# Nanobody mutations against a MarR family regulator

The target is a bacterial DNA-binding transcriptional regulator of the MarR family.

Target sequence: MANKLQHEIKQGRPFSSLEQEAALNIQRTADDLQRTFAKLIKPFGITPTQYNVLRILRGAAQTGLRCAEISERQISREPDITRLIDRLQRLKLVRRKRDPQDRRVVHNYITEEGLEKLAALDPLIGPAIKDQLGHMGDERLSLLIDLLEEARANPSDS

Starting nanobody sequence: EVQLLESGGGEVQPGGSLRLSCAASGSILSETETSWYRQAPGKQREWVSTIFPDGSRYYAESVKGRFTISRDNAKNTLYLQMSSLRAEDTAVYYCARPKDPNPYAIFSDLYWGQGTLVTVKP

Every structure and binding outcome described here is predicted by computation rather than measured.

## Round 1: Y104W+L110N

In the binder's CDR3 loop, Tyr104 touches target Ile56, Gly59 and Arg73, while Leu110 meets target Asp122. What happens when they become tryptophan and asparagine?

Predicted binding is weaker, so the starting design remains the incumbent. The variant has no reliable modelled placement, and neither mutation can be blamed alone.

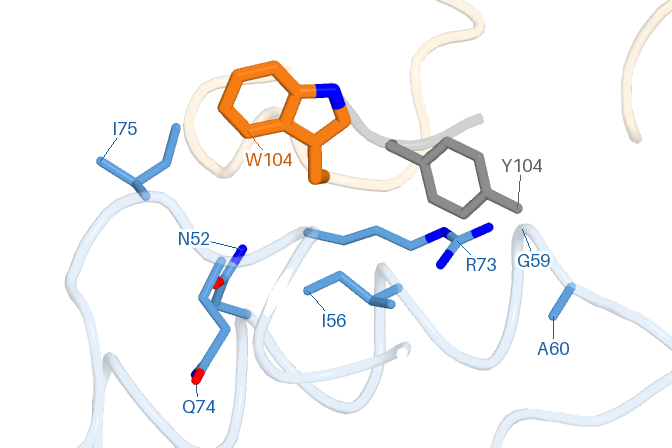
Y104W near target Ile56, Gly59 and Arg73, with the old side chain gray, the new one orange and target residues blue. The close-ups each come from a single predicted structure, whose polar contacts are dashed; the text follows the consensus of the predictions, so the two can differ.

## Round 2: P103L+D109Y

Also in CDR3, Pro103 rests against target Gly59, and Asp109 against target Gly126. How do leucine and tyrosine fare in their places?

The pair is expected to reduce affinity and is dropped. The modelled complex is too uncertain to show why.

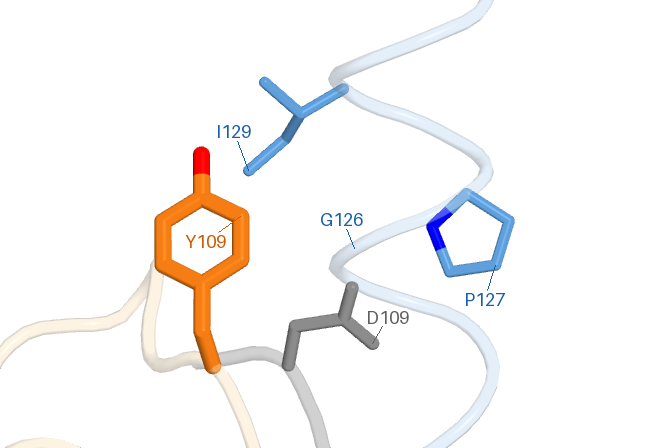
D109Y beside target Gly126, Pro127 and Ile129.

## Round 3: Y104W+F107K

CDR3's Phe107 contacts target Phe37, Ile125 and Ile129. What if it becomes lysine while Tyr104, against target Ile56, Gly59 and Arg73, becomes tryptophan?

The incumbent stays, as predicted binding weakens. No dependable binding geometry emerges. A charge on that hydrophobic patch is plausibly costly, but lysine is not tested alone.

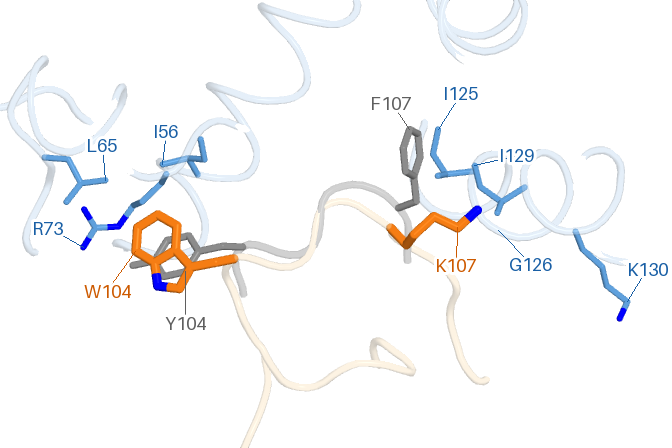
Y104W+F107K overlaid on the earlier design's pose, with target Ile56, Arg73, Ile125 and Ile129.

## Round 4: Y58K

The binder's Tyr58, in CDR2, lies against target Glu112 and Leu115. Does lysine suit this spot?

This mutation is expected to reduce affinity and is set aside. Its contacts cannot be reliably modelled, but the ring's packing may matter more than a possible charge pair with Glu112.

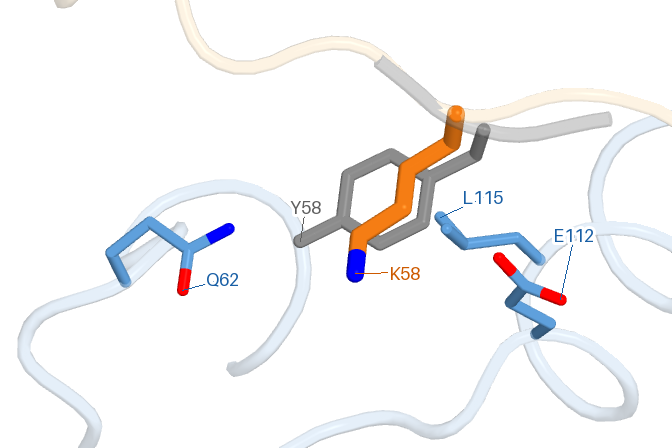
Y58K with target Gln62, Glu112 and Leu115.

## Round 5: F107V+L110F

Valine replaces binder Phe107, which touches target Phe37, Ile125 and Ile129, and phenylalanine replaces Leu110, next to target Asp122. What follows?

Predicted binding is weaker, and the incumbent holds. Valine may be too short to cover the hydrophobic patch, though with paired mutations and no trustworthy placement this is conjecture.

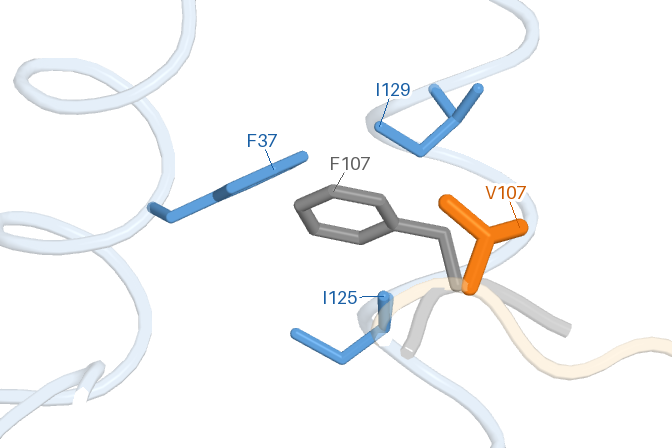
F107V facing target Phe37, Ile125 and Ile129.

## Round 6: E33Y

Glu33 in CDR1 forms a salt bridge with target Arg58. What does exchanging it for tyrosine do?

The exchange is expected to enhance affinity, and E33Y is carried forward. Tyr33 both hydrogen-bonds to Arg58 and lies against it. Such packing may be worth more than a salt bridge, whose charges must shed water to pair.

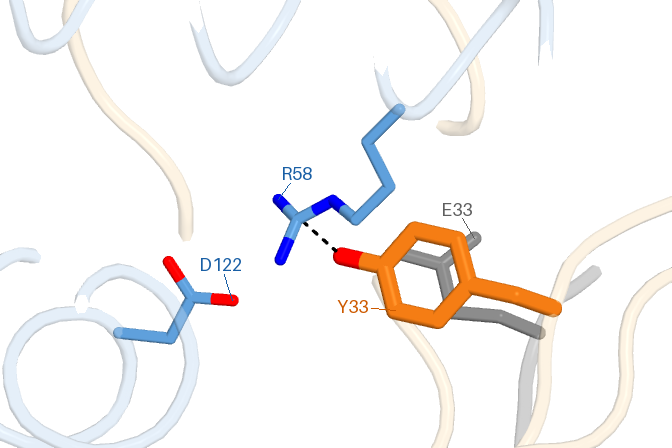
E33Y near target Arg58 and Asp122.

## Round 7: Y104G

In the new incumbent, Tyr104 leans on target Arg73. What comes of removing its side chain with glycine?

Predicted binding is about the same, so tyrosine stays. Gly104 only grazes target Asn52, Ile56 and Arg73, suggesting that the ring contributes little overall.

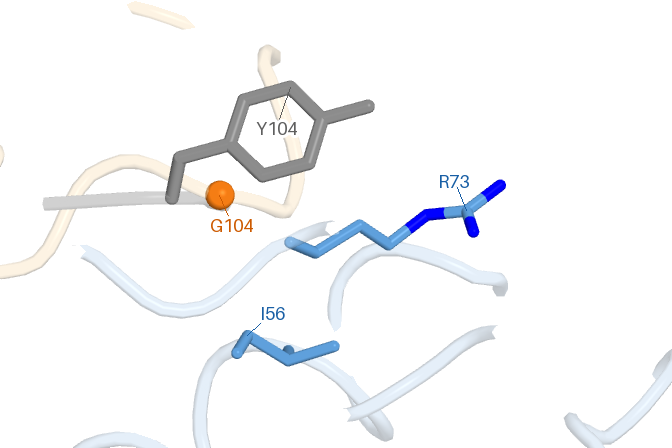
Y104G beside target Ile56 and Arg73.

## Round 8: Y33L

Binder Tyr33 presses against target Arg58 and hydrogen-bonds to it. How does leucine compare?

Expected affinity hardly moves, and Tyr33 is retained. Leu33 keeps the packing without the hydrogen bond, which points to nonpolar contact as the useful feature. Elsewhere, binder Phe52 leaves target Ala61, and binder Ser108 loses its hydrogen bond to target Arg55.

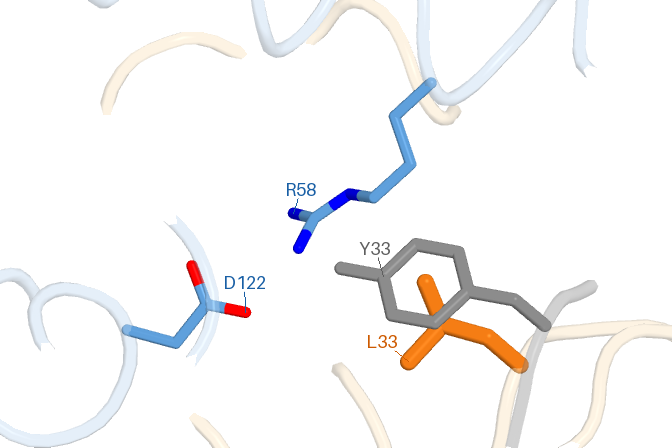
Y33L with target Arg58 and Asp122.

## Round 9: I106F

Ile106 in CDR3 touches target Asn52. Does phenylalanine make a difference?

Predicted binding is essentially unchanged, leaving the incumbent in place. Phe106 contacts target Asn52 and Ile75, and its backbone hydrogen-bonds to target Arg55. Binder Ser108 loses its own bond to Arg55, so gains and losses may cancel.

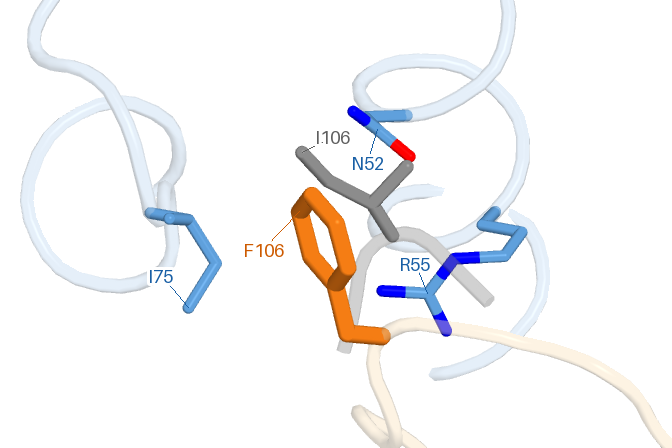
I106F near target Asn52, Arg55 and Ile75, with the old binder overlaid on the new pose.

## Round 10: P103E

Binder Pro103 sits against target Gly59. What is the effect of glutamate here?

Affinity is expected to stay level, and proline is kept. Glu103 forms salt bridges with target Arg55 and Arg58, while binder Phe52 loses contact with target Ala61. That loss, or the cost of desolvating the charges, may offset the attraction.

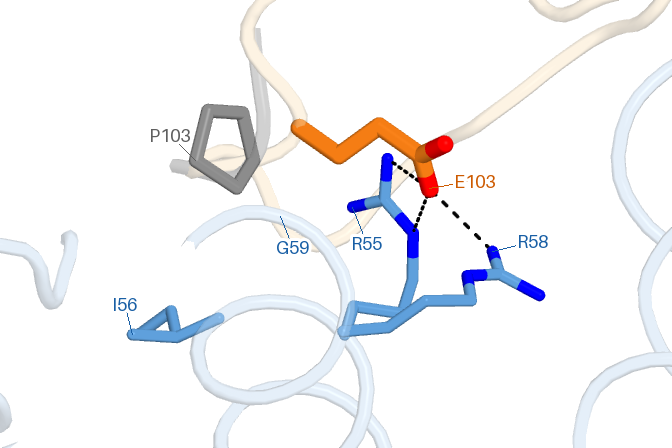
P103E among target Arg55, Arg58 and Gly59.

## Round 11: F52L

Phe52 in CDR2 contacts target Arg58, Ala61 and Leu115. How does the smaller leucine perform?

Predicted binding is stronger, and F52L joins E33Y in the incumbent. Leu52 still touches Arg58 and Ala61, while binder Trp47 and Thr50 take over at Leu115. Binder Tyr33 gains a hydrogen bond to target Asp122, though binder Ser108 loses its bond to target Arg55. Less bulk probably lets neighboring residues settle closer.

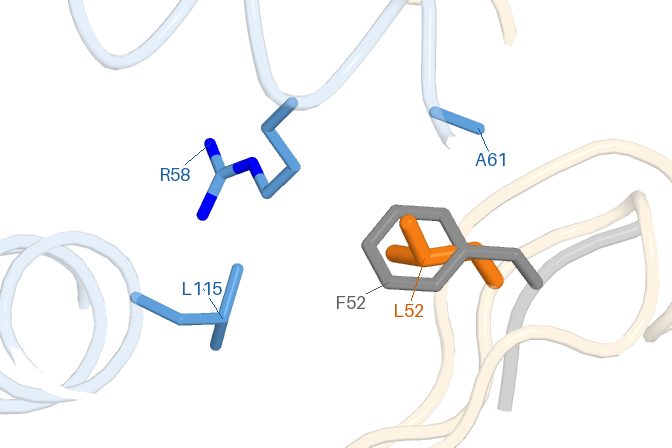
F52L beside target Arg58, Ala61 and Leu115.

## Round 12: Y104L

Binder Tyr104 now touches target Gly59 and Arg73, hydrogen-bonding to the latter. What if leucine takes its place?

Little change in affinity is predicted, and the incumbent stands. Leu104 keeps only the packing against Arg73. As with glycine, tyrosine's extra contacts appear dispensable.

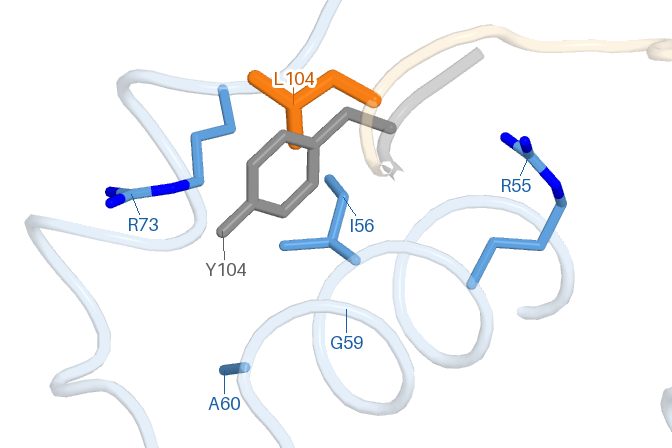
Y104L near target Ile56, Gly59 and Arg73.

## Round 13: P103L+I106E

Binder Pro103 lightly brushes target Arg55 and Gly59, and binder Ile106 lies against target Asn52, Arg55 and Ile75. What do leucine and glutamate, respectively, bring?

Together they are expected to reduce affinity, so neither is kept. Leu103 contacts Gly59, while Glu106 touches target Phe37 and Asn52, leaving Arg55 and Ile75. A carboxylate in partly hydrophobic surroundings may be responsible, but its effect is not isolated.

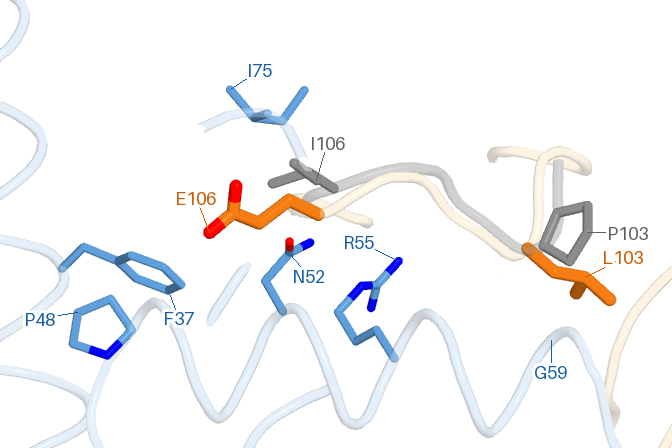
P103L+I106E with target Phe37, Asn52, Arg55, Gly59 and Ile75.

## Round 14: D54W

Asp54 in CDR2 touches target Gln62 and hydrogen-bonds to its backbone. How does the design respond to tryptophan?

Predicted binding is far weaker, and aspartate stays. Trp54 still touches Gln62 but lacks the hydrogen bond. Binder Thr50 loses target Leu115, and binder Leu52 loses target Arg58 and Ala61, suggesting that the bulky ring pries CDR2 away.

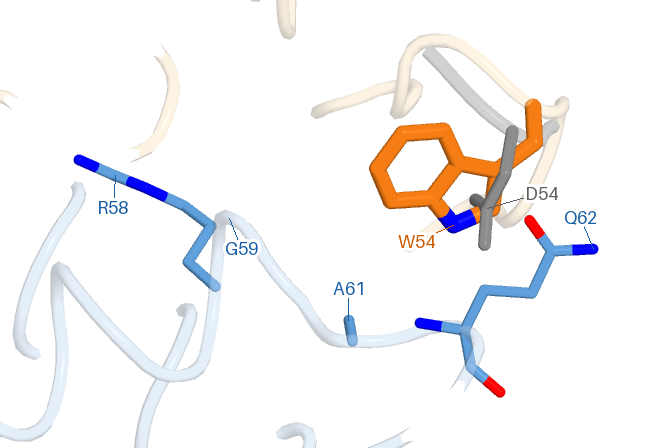
D54W near target Arg58, Ala61 and Gln62.

## Round 15: N102D+F107W

In CDR3, Asn102 has no consistent target contact, while Phe107 meets target Phe37, Ile125 and Ile129. What results when they become aspartate and tryptophan?

The pair is expected to enhance affinity, and both enter the incumbent. Trp107 touches the same residues, perhaps covering them more fully. Asp102 also lacks a steady partner, but binder Lys99 no longer sits near target Lys130, which may ease repulsion. Either mutation, or both, could account for the gain.

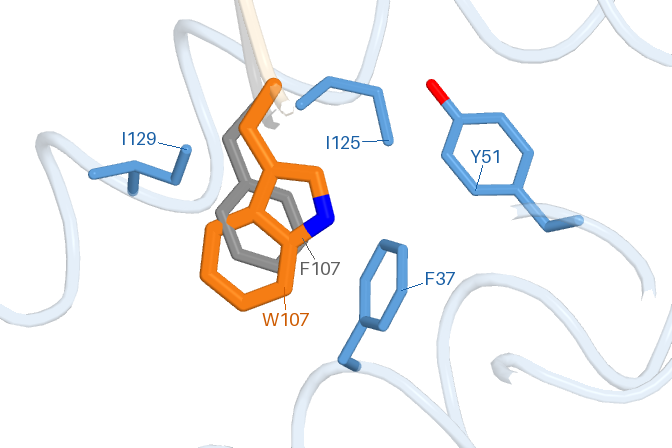
F107W facing target Phe37, Tyr51, Ile125 and Ile129.

## Round 16: L110M

Binder Leu110 rests on target Asp122 and Pro123. Does methionine alter anything?

Predicted binding is much the same, so leucine remains. Met110 touches only Asp122, and its similar size and hydrophobicity may make it an adequate substitute.

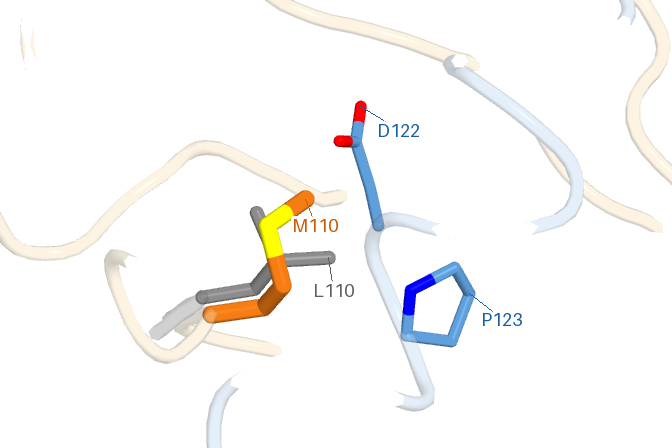
L110M beside target Asp122 and Pro123.

## E33Y+F52L+N102D+F107W: what the target favors

The best design overall carries these four mutations. Its interface is confidently modelled, and its predicted binding is far stronger than the starting design's.

Final sequence: EVQLLESGGGEVQPGGSLRLSCAASGSILSETYTSWYRQAPGKQREWVSTILPDGSRYYAESVKGRFTISRDNAKNTLYLQMSSLRAEDTAVYYCARPKDPDPYAIWSDLYWGQGTLVTVKP

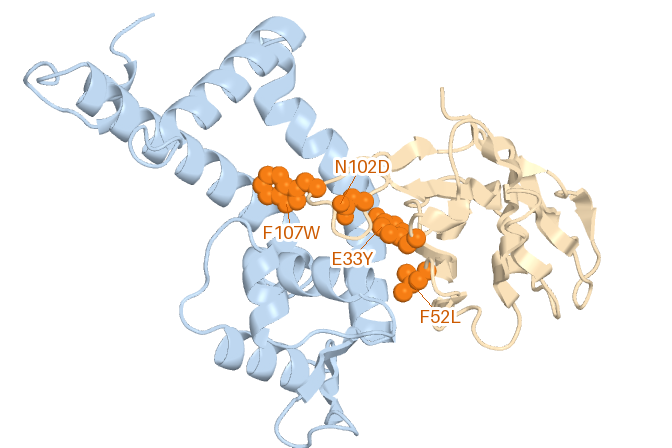
The final complex, with the target pale blue, the binder pale orange and side chains that differ from the start as orange spheres.

In the binder's CDR3, the predictions favor a large aromatic at 107 against target Phe37, Ile125 and Ile129, and a hydrophobic residue at 106, although both preferences rest on paired mutations. Position 104 accepts tyrosine, leucine or glycine, and 110 accepts leucine or methionine.

Around target Arg58, they favor tyrosine or leucine over glutamate at binder position 33, and leucine over phenylalanine at 52. They also favor keeping binder Asp54 bonded to the backbone of target Gln62, and binder Tyr58 against target Glu112 and Leu115. Framework residues Tyr37, Trp47, Lys64 and Trp112 contact the target's helical surface from Glu112 to Pro123, but are never varied.

The predictions argue against tryptophan at binder position 54 above all, against lysine at 58 and, more tentatively, against charge at 106 or 107 or a small side chain at 107. Overall, they favor close, uncrowded packing over added salt bridges.